User: The target is the THUMP domain of a probable tRNA sulfurtransferase from Streptococcus agalactiae serotype V.

Target sequence: HEVAESLKEIFGIQAFSPSFKVEKNVDTLVKAVQEIMTSVYKDGMTFKITAKRSDHSFELDSRALNHTLGDAVFSVLPNIKAQMKQPDINLKVEIRDEAAYISYED

Starting nanobody, numbered sequentially: EVQLVESGGGLVQPGGSLTLSCAASGFTFPPKFMAWYRQAPGKKRELVAGVLLEGLTSYMDSVKGRFTISRDNAKNSVYLQMNSLRAEDTAVYYCAALENLRSRDPYWGQGTLVTVSS

The predicted pose of the binder on its target:
Amino acid sequence: HEVAESLKEIFGIQAFSPSFKVEKNVDTLVKAVQEIMTSVYKDGMTFKITAKRSDHSFELDSRALNHTLGDAVFSVLPNIKAQMKQPDINLKVEIRDEAAYISYED
Amino acid sequence: EVQLVESGGGLVQPGGSLTLSCAASGFTFPPKFMAWYRQAPGKKRELVAGVLLEGLTSYMDSVKGRFTISRDNAKNSVYLQMNSLRAEDTAVYYCAALENLRSRDPYWGQGTLVTVSS
């Protein structure tokens, strides 16, 4: 009963950036990253791609994913700047056994 | 003023189908993200399906393959085709819209009840 926030808020609304579930396919990941980034981007923002794999059998390792997806972002947002420390957009990509998941932090 | 109006809810038997519709008005530009959430009694409101302006979709695991979200950007409308309905799909379904993915305060409709019962 001394919770700092109302229990009604916990039941009524979850805090959400959506997590987009996509097939584990490089072309599909590229398109999804491009659509998400163009939907979030505003002039002057910086970005970082954070790729993780719990499925180590995926065709690209985390370094190759970061490179490929970063290039995909530059191809649709040619003036965007990458920034590893405190980026405006941290796009998280996780490759799991059943699917890939894409979300972002701002 | 922004309004979201849901329709299409009702009583249906397991295995049945329903189509939910949501009409949005009052936006100057089409919202970047439109979605359906649902809330069963005693549970948190959860994202069921969402769609970005250019078509990328997101589905919760339990509805993938059974539900299809689509949007008509000219009408600012979003639809949820629900097939192979199960008792656990019983909930109030809410339409939601975000002007952009940076927004943390969605516009909500008042909800439409879906009851799946044998």

Advisor: All structures and effects on binding discussed here are computed rather than measured.

User: What do Phe33→Tyr, Leu52→Val and Leu101→Val, one in each binder CDR, do together?

Advisor: Computed binding goes down. Neither the starting nanobody nor this mutant is placed reliably on the target, so contacts cannot explain why. The start remains the incumbent, the design to build on and beat.

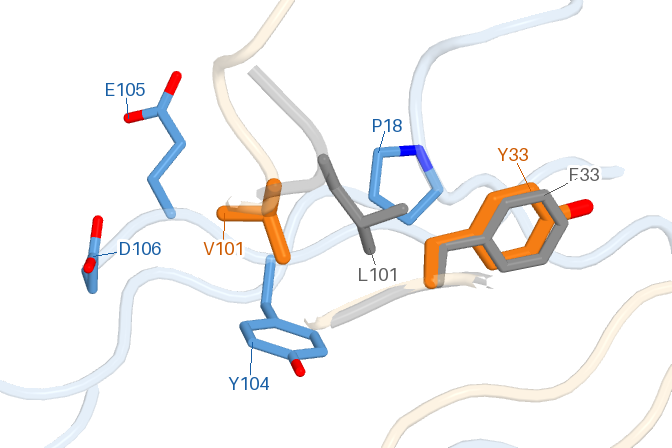
Leu101→Val and Phe33→Tyr near target Pro18 and Tyr104, with the old binder overlaid on the new pose (old side chains gray, new orange, target residues blue). In every panel, a dashed line is a polar contact in that particular model; the text goes by what most predictions agree on, which may be fewer bonds.

User: What about Phe29→Gly in CDR1, with Glu99→Pro and Arg102→Ala in CDR3?

Advisor: That is a predicted loss. Glycine loosens a backbone and proline restricts it, but the pose is too uncertain to implicate either.

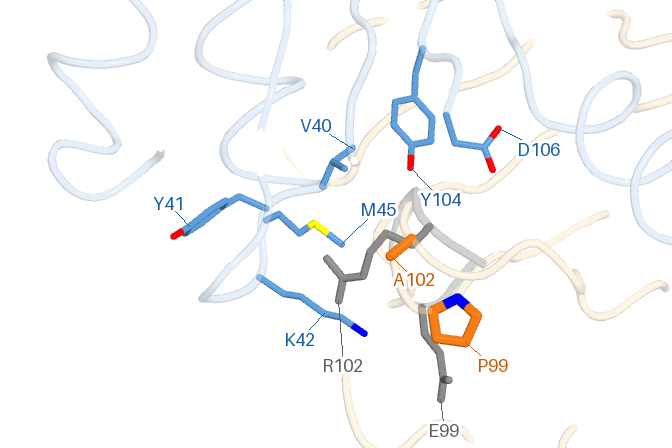
Arg102→Ala and Glu99→Pro near target Val40, Lys42 and Asp106.

User: And Ser58→Arg in CDR2 with Asn100→Arg in CDR3?

Advisor: Computed binding drops. Two small polar side chains become long and positively charged, with no dependable pose to reveal any partners.

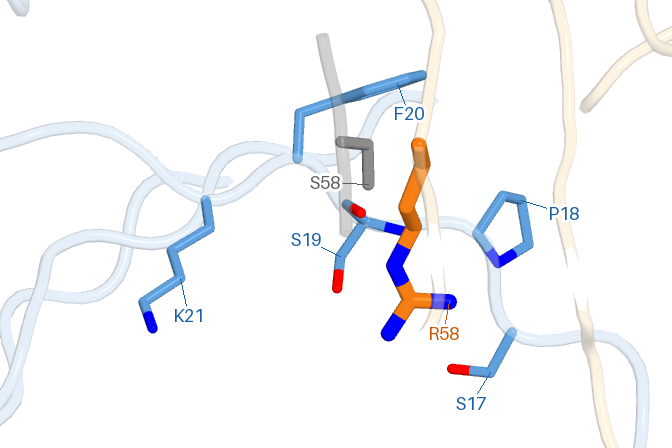
Ser58→Arg beside target Pro18, Ser19 and Phe20.

User: How do Lys32→Leu in CDR1 and Gly55→His in CDR2 fare?

Advisor: They give a predicted loss. The binder gives up a charge and a flexible glycine, and its placement stays unresolved.

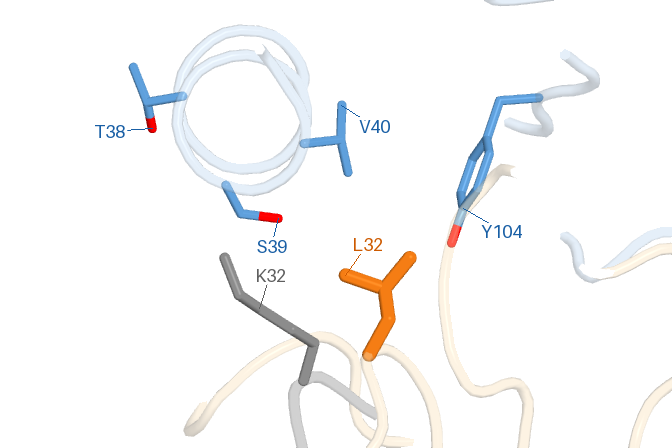
Lys32→Leu near target Thr38 and Ser39.

User: Within CDR2, what about Leu52→Trp and Gly55→Asp?

Advisor: Computed binding goes down. The loop gains bulk and a negative charge, but no trustworthy contacts emerge.

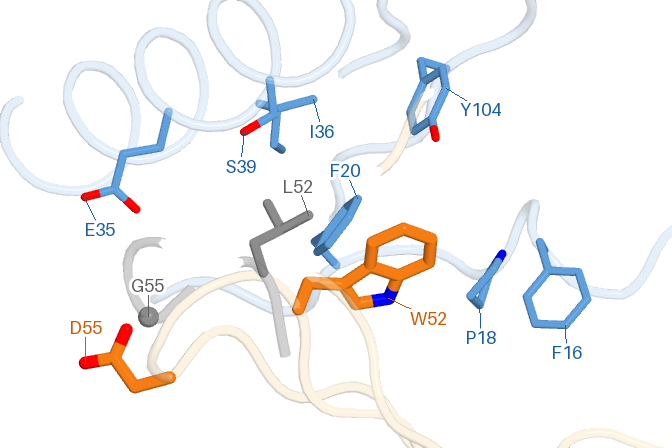
Leu52→Trp and Gly55→Asp with target Phe20, Glu35 and Ile36.

User: What does Ser58→Pro do alone?

Advisor: It brings a predicted loss. Proline removes both a hydroxyl and a backbone NH, though the uncertain pose leaves the cause open.

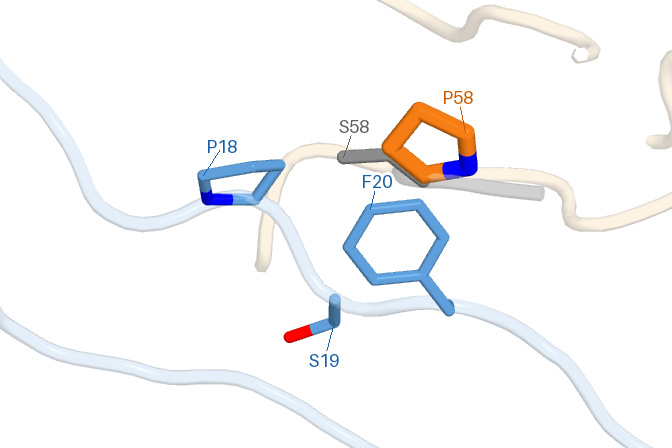
Ser58→Pro near target Pro18, Ser19 and Phe20, with the old binder overlaid on the new pose.

User: And Ser58→His?

Advisor: Computed binding is essentially unchanged. Unlike the start, this mutant has a well-defined pose, with His58 resting against target Pro18, Ser19 and Phe20 and hydrogen bonding to the Ser19 backbone. A clearer pose alone is not a gain, so the start stays the incumbent.

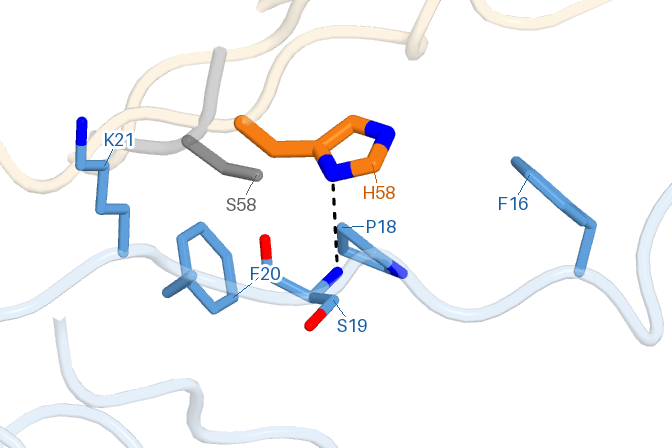
Ser58→His beside target Pro18, Ser19 and Phe20.

User: What about Ser58→Tyr?

Advisor: Computed binding falls. With this larger ring the binder has no reliable placement, so there are no contacts to interpret.

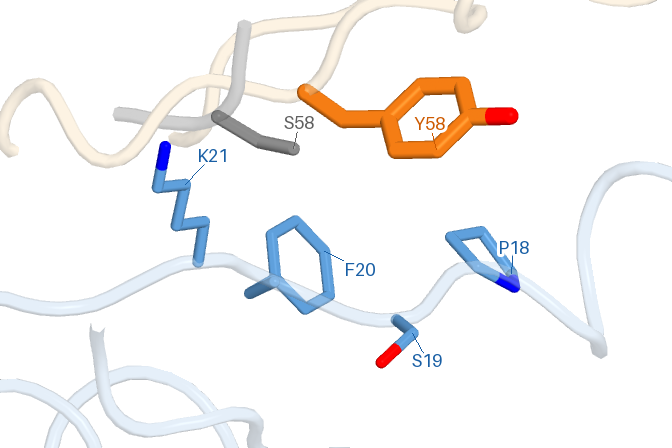
Ser58→Tyr with target Pro18 through Lys21.

User: How does Leu101→Val do by itself?

Advisor: It is a predicted loss. The shorter, branched side chain may lack reach, but no firm pose backs that inference.

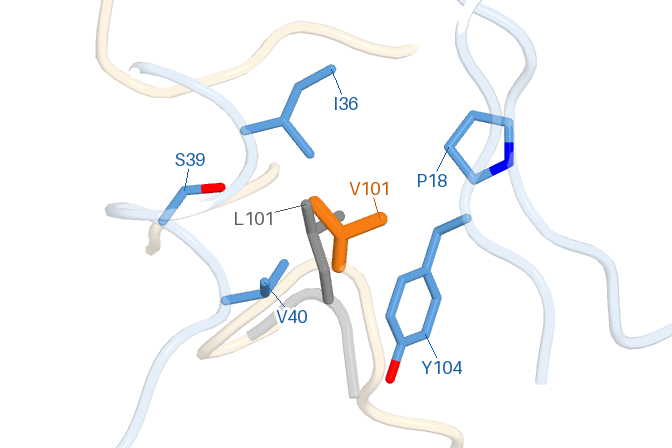
Leu101→Val near target Ile36, Val40 and Tyr104.

User: And Leu52→Tyr, Leu53→Arg and Ser58→Phe together?

Advisor: Computed binding goes down. All three enlarge CDR2 side chains, but the pose is unsettled and their effects cannot be separated.

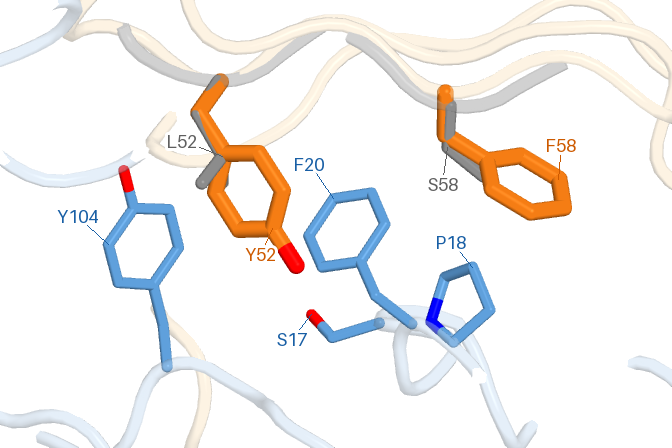
Leu52→Tyr and Ser58→Phe near target Pro18 and Phe20, with the old binder overlaid on the new pose.

User: What does Glu54→Leu in CDR2 do?

Advisor: Computed binding goes up, and this mutant becomes the incumbent. The previously uncertain pose is now defined: Leu54 lies against Glu35 on the target's helix and hydrogen bonds to it through its own backbone. The original glutamate plausibly repelled that acidic residue, whereas neutral leucine lets the loop approach.

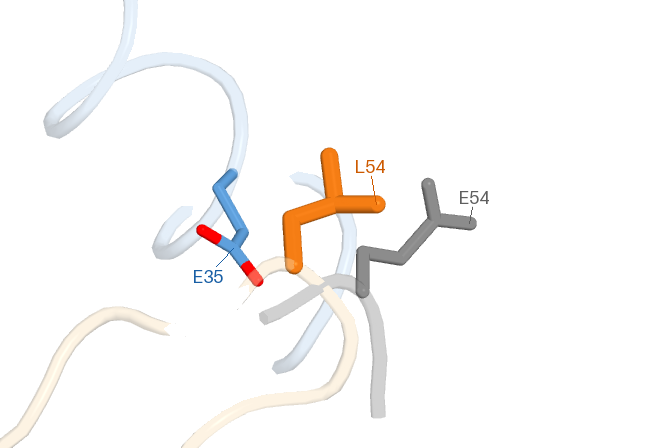
Glu54→Leu beside target Glu35.

User: From there, what about Leu52→Gly with Ser58→Thr?

Advisor: The pair gives a predicted loss. In the incumbent, Leu52 sits against target Phe20, Glu35 and Ile36, while the binder's Ser58 touches target Phe20 and hydrogen bonds to the Ser19 backbone. The mutant has no dependable pose. Losing leucine's hydrophobic packing is a likely cause, though it is not isolated here.

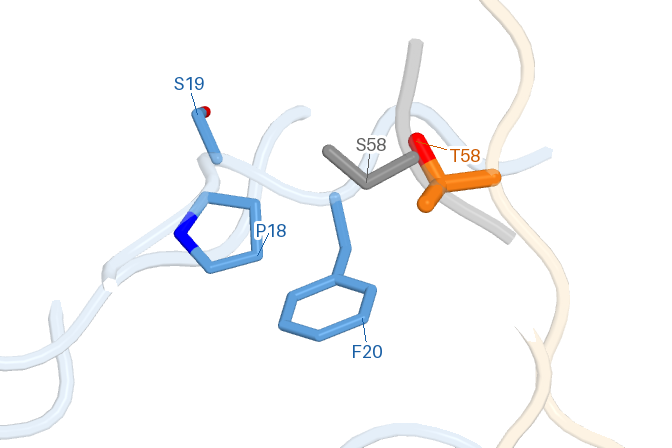
Ser58→Thr near target Pro18, Ser19 and Phe20.

User: And Ser58→Thr paired with Ser103→Asp in CDR3?

Advisor: This is a predicted gain, and both are carried forward. Thr58 keeps serine's bond to the target Ser19 backbone and its contact with Phe20, and also reaches Pro18, presumably through its extra methyl. Binder Ser103 had no stable partner, whereas Asp103 forms a salt bridge with target Lys42. Either substitution could contribute, and threonine's acceptance here casts more suspicion on Gly52 in the previous mutant.

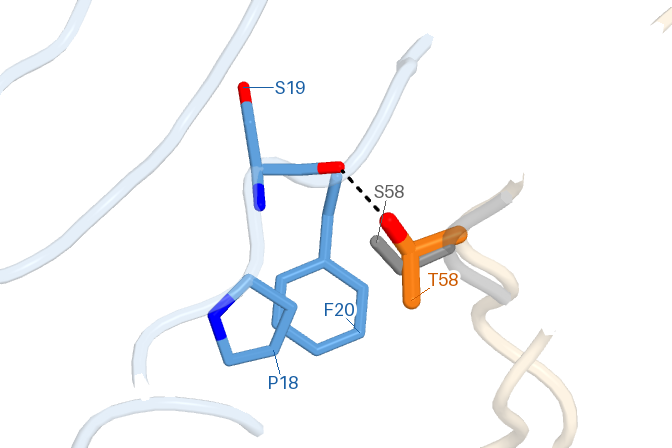
Ser58→Thr with target Pro18, Ser19 and Phe20.

User: What happens with Phe29→Ser and Arg102→Ala?

Advisor: Computed binding rises, making this the incumbent. Binder position 29 has no persistent target contact before or after. Arg102 touched target Val40, Met45 and Asp106, with a salt bridge to Asp106 and a hydrogen bond to the Asp88 backbone. Alanine keeps only the Val40 contact, and binder Phe33 also loses touch with target Phe20. The contacts therefore do not explain the gain.

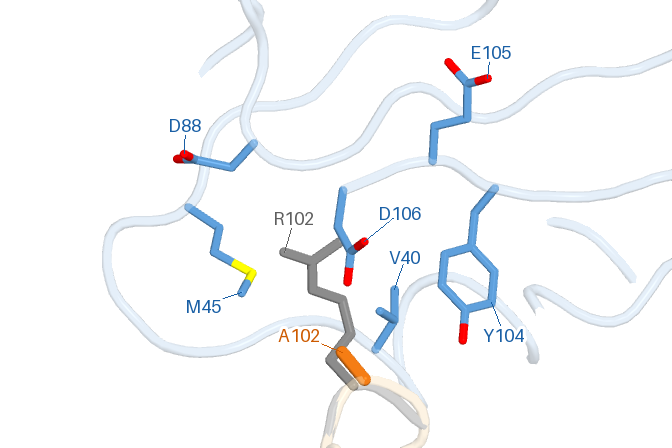
Arg102→Ala near target Val40, Met45, Asp88 and Asp106.

User: How about Thr57→Tyr in CDR2, with Leu101→Thr and Ala102→Phe?

Advisor: The predicted loss is large. In the incumbent, Thr57 only grazes target Phe20, and Ala102 touches target Val40. Binder Leu101 nestles against target Ser39, Val40 and Tyr104, its backbone hydrogen bonding to Ser39 and Tyr104. The mutant cannot be placed reliably. Threonine may be too small and polar for that site, or the new rings may crowd the interface.

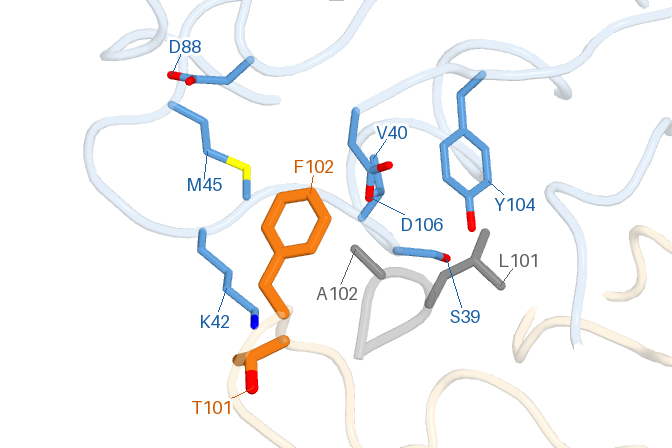
Leu101→Thr and Ala102→Phe near target Ser39, Val40 and Tyr104, with the mutant overlaid on the incumbent's pose.

User: What about Leu98→Lys, Glu99→Pro and Leu101→Met, all in CDR3?

Advisor: Computed binding goes up, and all three join the incumbent. Met101 preserves leucine's contacts and backbone hydrogen bonds while extending to target Phe20 and Ile36. Binder Leu52 also picks up target Ser39. Methionine's longer, flexible chain seems to suit this hydrophobic patch between helix and strands. Binder positions 98 and 99 make no lasting target contact either way, but they could shape the loop, so methionine cannot take sole credit.

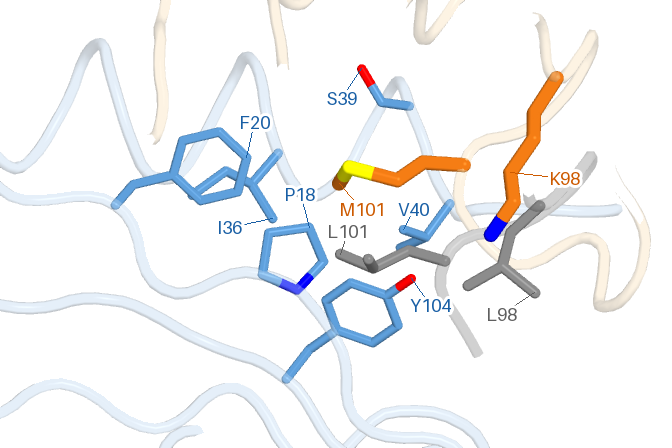
Leu101→Met and Leu98→Lys with target Phe20, Ile36, Val40 and Tyr104.

User: What does Lys32→Leu do alone on this design?

Advisor: It gives a predicted loss. Leucine still touches target Ser39 but cannot make lysine's hydrogen bond to the target Thr38 backbone. The backbone of binder Leu53 also loses its bond to target Glu35. This suggests that lysine's polar tip helps seat the binder along the helix.

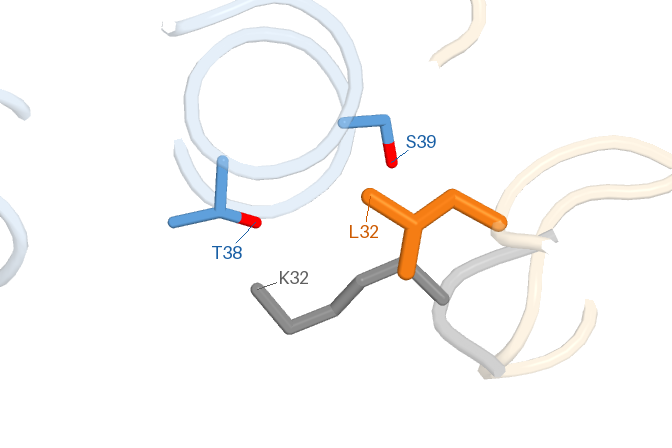
Lys32→Leu beside target Thr38 and Ser39.

User: And Thr58→Asn with Met101→His?

Advisor: Computed binding goes down sharply. Asn58 still touches target Phe20, but no longer packs against Pro18, and its hydrogen bond moves from the target's Ser19 backbone to that of Pro18. His101 keeps methionine's backbone bonds and all its contacts except target Ile36. Elsewhere, binder Phe33 loses target Pro18, and binder Leu53 loses its bond to target Glu35. More polar side chains probably suit these hydrophobic surfaces poorly, though the blame cannot be divided.

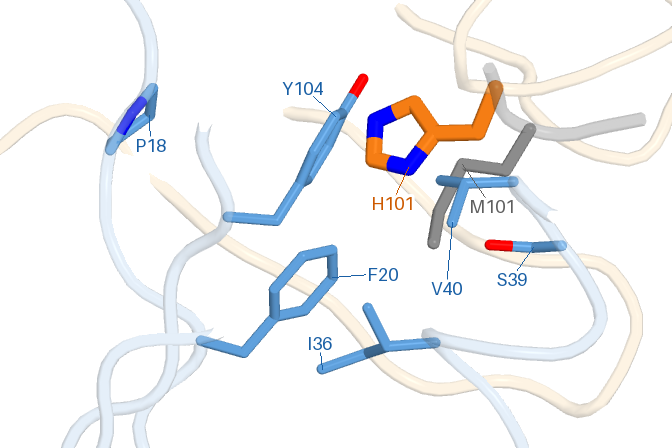
Met101→His near target Phe20, Ile36 and Tyr104.

User: What do Leu52→Tyr and Gly55→Pro do?

Advisor: They produce a large predicted loss. In the incumbent, Leu52 fits against target Phe20, Glu35, Ile36 and Ser39, and the binder's Gly55 backbone hydrogen bonds to target Glu35. The mutant has no trustworthy pose. Tyrosine may be too bulky, while proline lacks a backbone NH and could distort the turn.

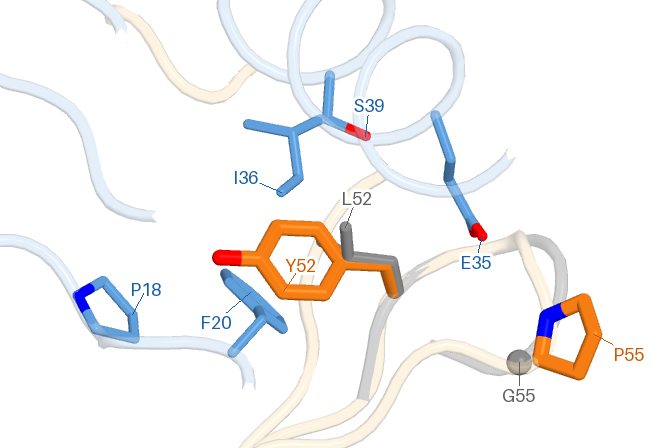
Leu52→Tyr and Gly55→Pro near target Phe20, Glu35 and Ile36, with the mutant overlaid on the incumbent's pose.

User: Which design comes out best overall?

Advisor: It is the incumbent carrying Phe29→Ser, Glu54→Leu, Ser58→Thr, Leu98→Lys, Glu99→Pro, Leu101→Met, Arg102→Ala and Ser103→Asp. Its computed binding is far above the start's, and its interface is predicted with confidence.

Final sequence: EVQLVESGGGLVQPGGSLTLSCAASGFTSPPKFMAWYRQAPGKKRELVAGVLLLGLTTYMDSVKGRFTISRDNAKNSVYLQMNSLRAEDTAVYYCAAKPNMADRDPYWGQGTLVTVSS

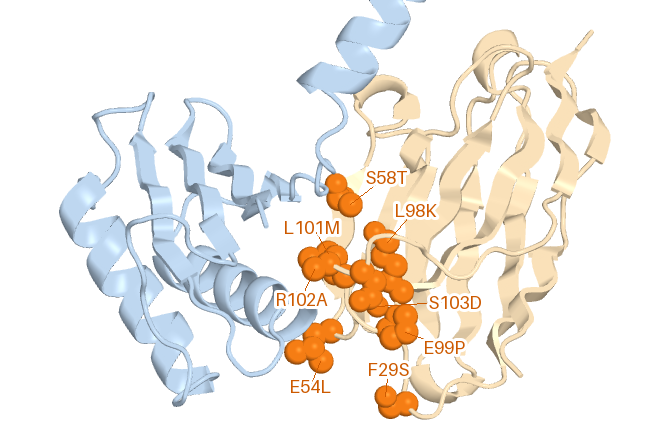
The final complex, with the target pale blue, the binder pale orange and the side chains that differ from the start as orange spheres.

User: What does this target want from a binder?

Advisor: The predictions favor hydrophobic, non-aromatic side chains over target Phe20 and Ile36, supplied by binder Leu52, Leu56 and Met101. Beside that patch, binder Phe33 and Thr58 cover target Pro18, with threonine also hydrogen bonding to the target Ser19 backbone.

Polar contacts surround this core. Target Glu35 bonds to the backbone of binder residues 53 to 55, where the predictions prefer leucine to glutamate at 54. Binder Lys32 bonds to the target backbone at Thr38, and binder Asn100 does so at Ser39, Val40 and Tyr41. Binder Asp103 offers a negative charge to target Lys42, while alanine suffices at 102.

On the binder, the predictions argue against leucine at 32, proline or tyrosine at 58, and valine at 101. Less directly, the combined mutants warn against shrinking Leu52 or making it aromatic, replacing Gly55, and putting a polar side chain at 101.